# Fitting a minibinder to the helix and strand of a TonB domain

The binder covers one face of a long helix and a neighbouring strand in the TonB C-terminal domain-containing protein from Stenotrophomonas. Its N-terminal segment runs beside the strand, while two of its helices lie against the target helix.

Target sequence: MQRIDCLQAATPSEEAEEAVQKAAYVEAIRAQVLAQWVKPYTVHRGQLCPVMIHQAPGGHVIQFKVEAPCEFEAEGMNSLERAVLASSPLPYYGFEQVFSPRIRLRFLAE

Starting binder, 69 residues: NEELDIDWEAMERYVLEGAELWMRDGDLESALAVLQRFVDKLGRYSPGAGERLERRMREVRRRMRERAQ

Backbone model:
């Protein structure tokens, strides 16, 4: 049966398309979150704050968590949470194949 | 479930992975297209990424010229 291998393994072209779709997914999520971020005066250029975002299918944000170490003070951390929650639902349709329930993002202040 | 990093460096890895897979498969047009699509944004926001993608674009174009000759 000439299609058995297609059912079991991705071809190089299919893997390439998935990789590019991941890049596009990353781009879309970042653009949506950053559009919502109002950086407070307490956040200074060069400060880094890693976060974890949990989401359900559909892009609905379930939980936000600041990970250690985070160089932002509490107001900065709160501003990140507000931005992420305001971005819900995150981009989902057209990205189903690359969807992840756990998203890691490091905010670098500019 | 695995975590997905959405940092600029992760975006660069995915773009270069996709380009490499298409180059290996002989689809030089798709490889060049993905590099062109992301080079300006990555170059703006990720130190060194623009030069790394431009270097890969030069390699793809060289192979395209060799194919045509």
């Amino acid at each position: 049966m000439q299609r058995i291998d297609c059912l079991q393994a991705a071809t190089p072209s299919e893997e390439a398309e998935e990789a590019v779709q991941k890049a596009a997914y990353v781009e879309a999520i970042r653009a949506q979150v950053l559009a919502q971020w109002v950086k407070p005066y307490t956040v200074h250029r060069g400060q880094l704050c890693p976060v974890m975002i949990h989401q359900a299918p559909g892009g609905h944000v379930i939980q936000f968590k600041v990970e250690a170490p985070c160089e932002f003070e509490a107001e900065g951390m709160n501003s990140l949470e507000r931005a992420v929650l305001a971005s819900s639902p995150l981009p989902y349709y057209g990205f189903e194949q690359v969807f992840s329930p756990r998203i890691r993002l490091r905010f670098l202040a500019e | 479930n695995e975590e997905l990093d959405i940092d600029w460096e992760a975006m660069e890895r995915y773009v270069l992975e996709g380009a490499e897979l298409w180059m290996r498969d002989g689809d030089l047009e798709s490889a060049l297209a993905v590099l062109q699509r992301f080079v300006d944004k990555l170059g703006r926001y990720s130190p060194g990424a623009g030069e790394r993608l431009e270097r890969r674009m030069r390699e793809v174009r060289r192979r395209m010229r060799e194919r045509a000759q």

All structures and outcomes here are computed, not measured, with each effect judged by comparing predicted interfaces. Every variant is built on, and compared with, the running best, initially the starting design.

## The helical face and the strand beside it

The first variant changes binder leucine 21 to alanine and arginine 24 to leucine, and is predicted to bind far worse. Leu21 rests against target Glu15 and Ala16, which alanine would struggle to reach, while Arg24 has no consistent target contact. The variant has no reliable pose, so new contacts cannot be read.

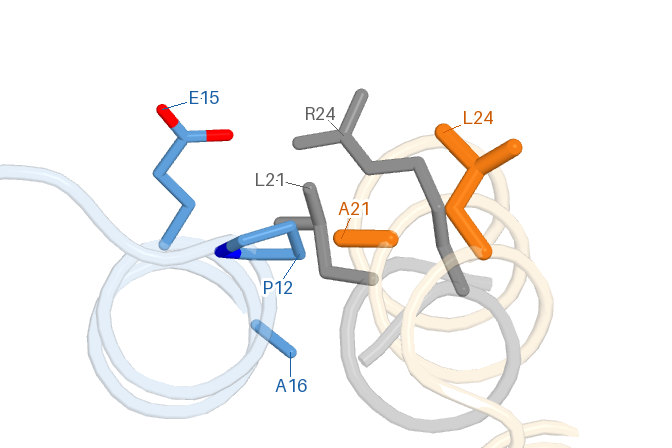
Leucine 21 to alanine and arginine 24 to leucine near target Pro12, Glu15 and Ala16, with old side chains gray, new ones orange and target residues blue. Throughout, dashed lines are the polar contacts of just the one model drawn; the text follows the consensus of the predictions, so the two can differ.

With leucine 4 to alanine and tryptophan 22 to phenylalanine, predicted affinity decreases sharply. Binder Leu4 sits on the short strand, touching target Tyr25, Ser100 and Ile103, and Trp22 covers target Ala16, Glu17 and Val20. Both edits remove nonpolar bulk, and no convincing complex emerges.

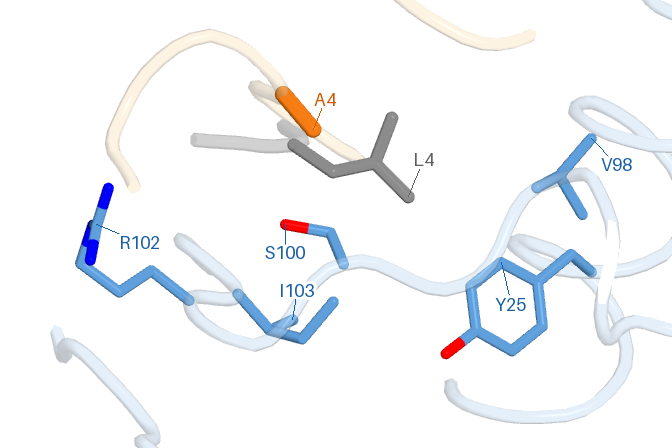
Leucine 4 to alanine, overlaid on the earlier pose, near target Tyr25, Ser100 and Ile103.

Leucine 4 to aspartate with phenylalanine 38 to isoleucine also ranks far lower. The binder's placement becomes uncertain. Aspartate would bring charge into a largely nonpolar site, and isoleucine lacks the flat ring that Phe38, on the second helix, lays over target Ala23 and Ala24.

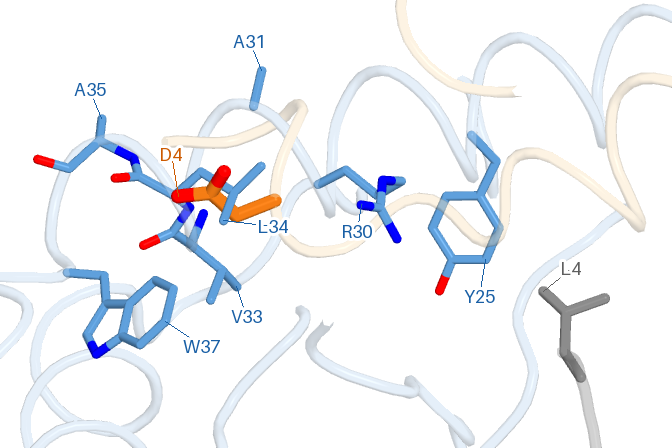
Leucine 4 to aspartate, overlaid on the earlier pose, with target Tyr25, Arg30 and Trp37.

Next come leucine 21 to phenylalanine and lysine 41 to tyrosine, and the predicted effect is strongly negative. Tyrosine cannot keep Lys41's salt bridge to target Glu27, and a ring may fit poorly against target Glu15 and Ala16. Without a dependable pose, either explanation remains possible.

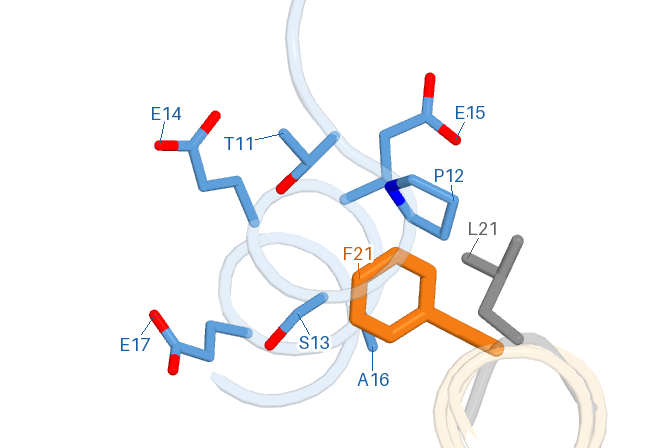
Leucine 21 to phenylalanine, overlaid on the earlier pose, near target Pro12, Glu15 and Ala16.

Glutamate 9 to isoleucine plus tyrosine 14 to proline is predicted to be very damaging. Binder Glu9 forms a salt bridge with target Arg106, and Tyr14 lies over target Lys22, Ala23 and Val26. Proline removes that ring and probably disrupts the first helix, which could explain why no clear binding mode remains.

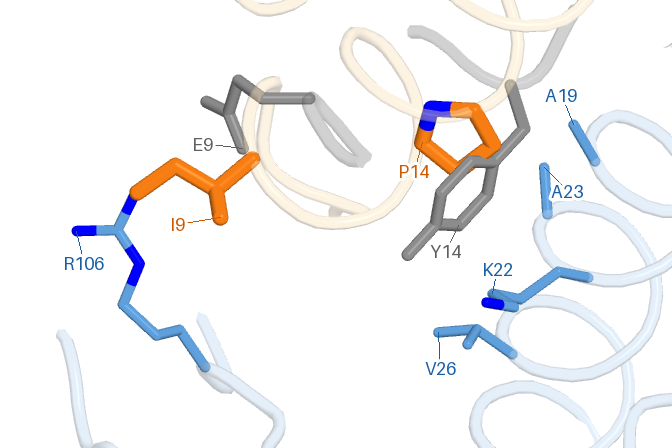
Tyrosine 14 to proline and glutamate 9 to isoleucine, with target Lys22, Ala23, Val26 and Arg106.

Pairing glutamate 2 to methionine with phenylalanine 38 to glutamine ranks much lower, too. Binder Glu2 hydrogen-bonds to target Ser100 through its backbone, which methionine could also do. Suspicion therefore falls on placing a polar amide over target Ala23 and Ala24, though the pose is too uncertain to tell.

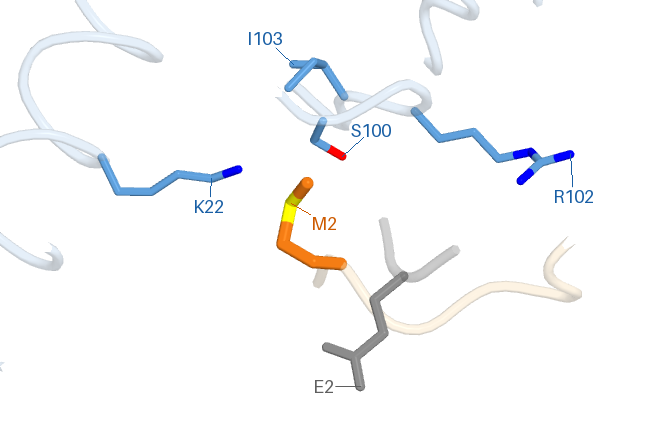
Glutamate 2 to methionine near target Lys22, Ser100, Arg102 and Ile103.

## Around the start of the target helix

Tryptophan 22 to phenylalanine, alone, is predicted to bind better and becomes the running best. The smaller ring keeps the contacts with target Ala16, Glu17 and Val20, so it may simply fit this shallow patch more comfortably. Elsewhere, binder Leu4 gains target Lys22 and binder Met11 loses target Ala23. The result also implicates alanine 4 in the earlier pairing.

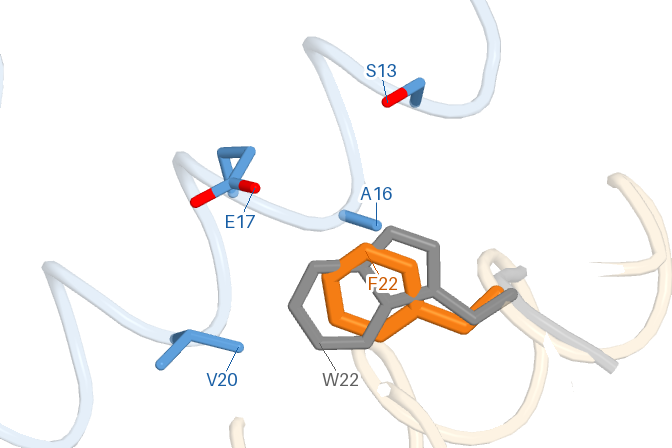
Tryptophan 22 to phenylalanine beside target Ala16, Glu17 and Val20.

After glutamate 9 to proline and leucine 21 to valine, predicted affinity decreases steeply. No trustworthy pose is found. Proline gives up the salt bridge to target Arg106 and may distort the binder helix, while valine is shorter than leucine and less suited to helices.

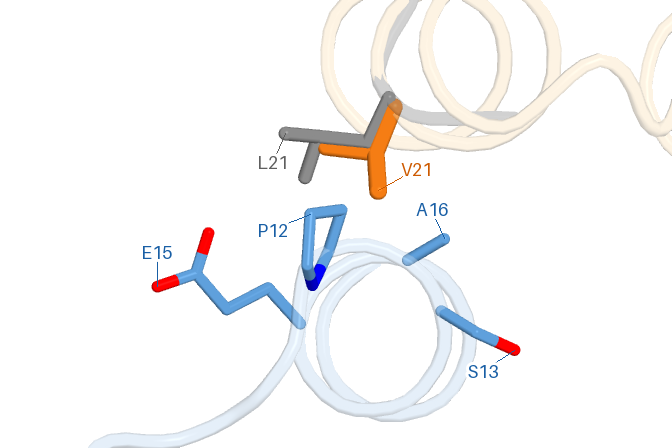
Leucine 21 to valine, overlaid on the earlier pose, near target Glu15 and Ala16.

Leucine 4 to phenylalanine with aspartate 25 to phenylalanine ranks lower. Binder Phe4 retains the backbone pairing with target Arg102 and Arg104 and adds contact with Val26, but loses a backbone hydrogen bond to Ser100. Binder Phe25 touches target Pro12, as aspartate does. These modest changes do not clearly explain the decline.

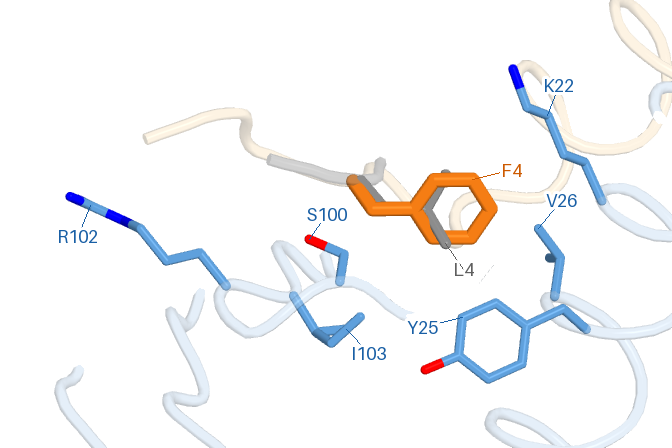
Leucine 4 to phenylalanine among target Lys22, Tyr25, Val26 and Ile103.

The variant with glutamate 17 to alanine and aspartate 25 to asparagine is predicted to bind much worse. Binder Glu17 leans on target Ala19, a contact that alanine loses, while Asn25 still meets target Pro12. Losing that reach may matter, as may asparagine's weak preference for helices, but the edits cannot be separated.

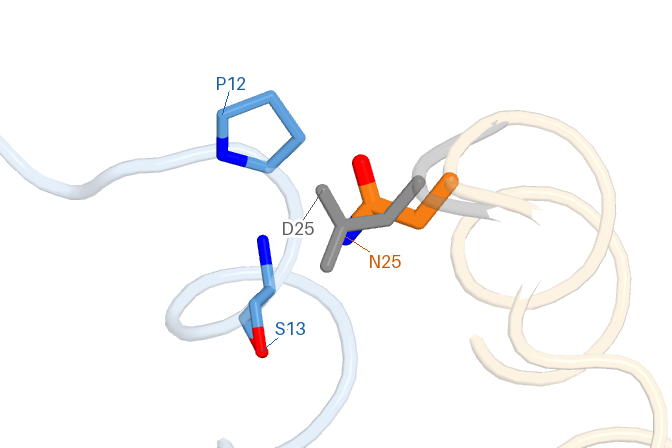
Aspartate 25 to asparagine beside target Pro12 and Ser13.

## Along the binder's first helix

For tryptophan 8 to methionine with tyrosine 14 to phenylalanine, the predicted effect is positive, and both join Phe22 in the running best. Binder Met8 takes over the contact with target Arg30, and Phe14 still covers target Lys22, Ala23 and Val26. Flexible methionine may adapt well to arginine's long side chain, and that mostly nonpolar patch may have no use for a hydroxyl. Binder Glu3 also gains a salt bridge to target Arg102, while Leu4 loses target Lys22. Neither edit can be credited alone.

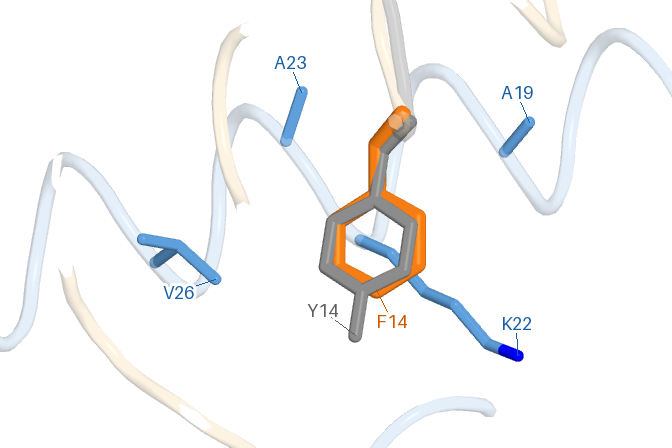
Tyrosine 14 to phenylalanine against target Ala19, Lys22, Ala23 and Val26.

Leucine 21 to aspartate, by itself, is predicted to be damaging. Aspartate still touches target Ala16, but puts a negative charge beside target Glu15, where leucine offers neutral packing. Repulsion is a likely cause, and binder Glu17 also loses contact with target Ala19.

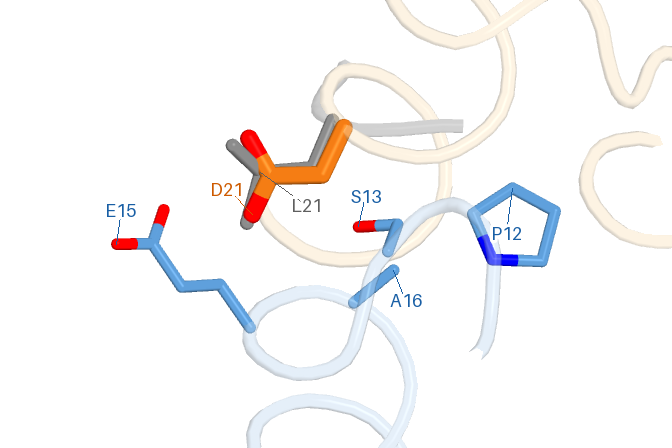
Leucine 21 to aspartate near target Glu15 and Ala16.

## The groove between helix and strand, and its surroundings

Isoleucine 6 to tyrosine together with glutamate 9 to histidine ranks far lower. Binder Ile6 nestles among target Val26, Ile29, Ile103 and Leu105, with its backbone bonded to Arg104. Tyrosine shifts toward target Tyr25, Val98 and Ser100, giving up Ile29, Leu105 and that backbone pairing, which suggests the ring is too large for the pocket. Binder His9 hydrogen-bonds to target Arg106, which Glu9 now only grazes, but binder residues 3, 4 and 14 all shed contacts.

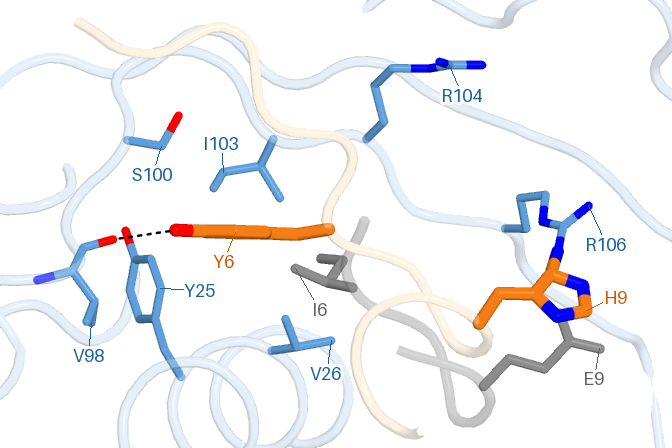
Isoleucine 6 to tyrosine and glutamate 9 to histidine, with target Tyr25, Val26, Val98, Ile103 and Arg106.

Predicted affinity decreases greatly with leucine 4 to histidine and phenylalanine 38 to asparagine. In the running best, Leu4 touches target Tyr25 and Ser100, and Phe38 touches target Ala23 and Glu27. Both replacements are more polar, plausibly weakening two separate anchors, and the binder finds no well-defined position.

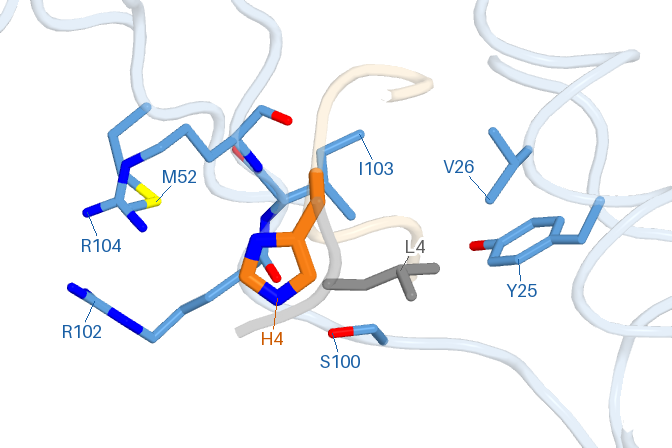
Leucine 4 to histidine, overlaid on the earlier pose, near target Tyr25, Ser100 and Ile103.

Leucine 4 to tryptophan with methionine 8 to glutamine is predicted to bind worse. Binder Trp4 meets target Lys22, Val98 and Ser100, losing Tyr25 and the backbone pairing with Arg102 and Arg104, so its bulk seems to displace the strand. Binder Gln8 only brushes target Arg30. A few contacts appear elsewhere, but binder Lys41 loses its salt bridge to target Glu27.

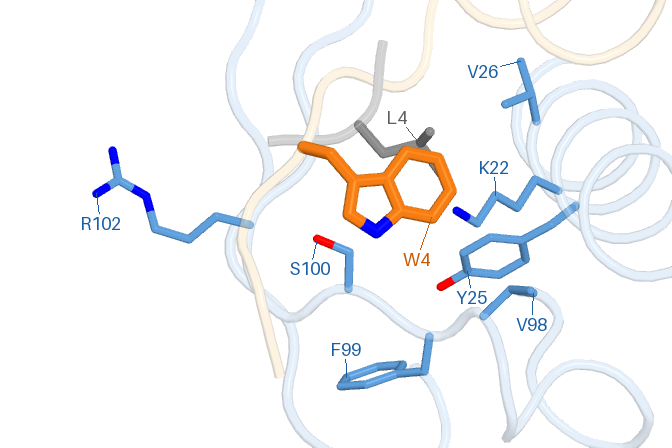
Leucine 4 to tryptophan among target Lys22, Tyr25, Val98 and Ser100.

Combining glutamate 3 to glutamine with phenylalanine 22 to asparagine has a large negative predicted effect. Glutamine cannot sustain Glu3's salt bridges to target Arg102 and Arg104, and asparagine removes the ring covering target Ala16 and Glu17. Both ends of the interface are probably weakened, and the pose is unresolved.

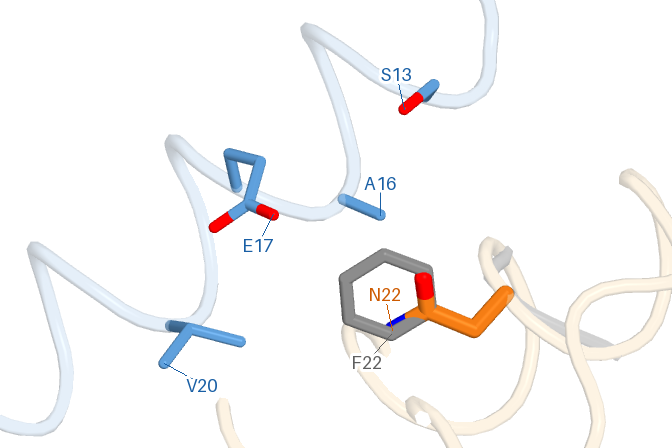
Phenylalanine 22 to asparagine, overlaid on the earlier pose, near target Ala16, Glu17 and Val20.

Isoleucine 6 to valine with aspartate 25 to leucine is predicted to be advantageous, and both edits are kept. Binder Val6 preserves isoleucine's pocket contacts and backbone pairing, adding packing and a backbone hydrogen bond with target Arg30. Binder Leu25 reaches target Ser13 as well as Pro12. The smaller valine may let the backbone settle closer, and leucine may suit the proline's nonpolar ring, but their contributions are not separated.

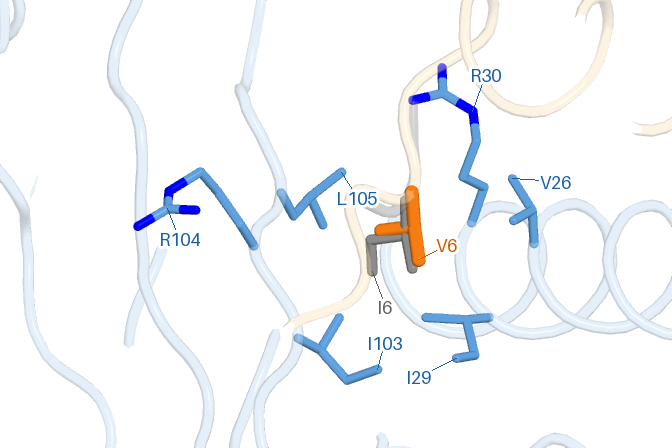
Isoleucine 6 to valine among target Val26, Ile29, Arg30, Ile103 and Leu105.

## What the target surface asks for

That variant is the overall best, carrying Val6, Met8, Phe14, Phe22 and Leu25. It ranks far higher than the start and has a confidently predicted interface.

Final binder: NEELDVDMEAMERFVLEGAELFMRLGDLESALAVLQRFVDKLGRYSPGAGERLERRMREVRRRMRERAQ

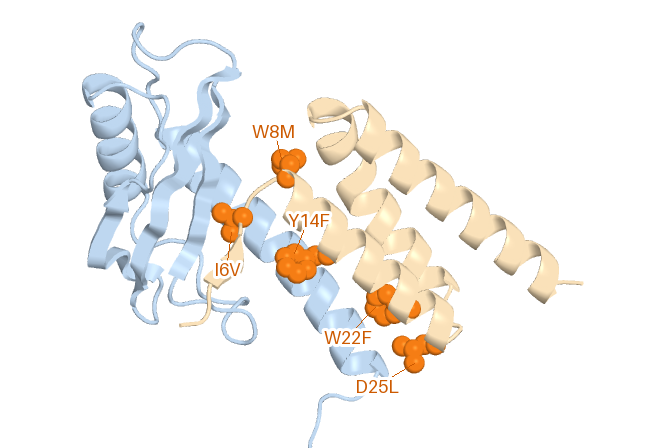
The whole final complex, with the target pale blue, the binder pale orange and side chains that differ from the start as orange spheres.

At the strand, the predictions favor backbone pairing from binder positions 4 and 6 to target Arg102 and Arg104, with leucine at 4 and a compact branched residue at 6. Acidic binder residues at 3, 5 and 7 complement target Arg104 and Arg106.

Along the target helix, they favor moderately sized nonpolar side chains: binder Met8 against Arg30, Phe14 and Phe38 around Ala23, Leu21 and Phe22 around Ala16, and Leu25 over Pro12. Binder Glu17 reaches target Ala19, and Lys41 supplies a positive partner for target Glu27.

The predictions discourage negative charge beside target Glu15, bulky rings at binder positions 4 and 6, polar replacements at 4, 22 and 38, and proline in the first helix. Only the first of these warnings rests on an isolated edit, so the others are more tentative.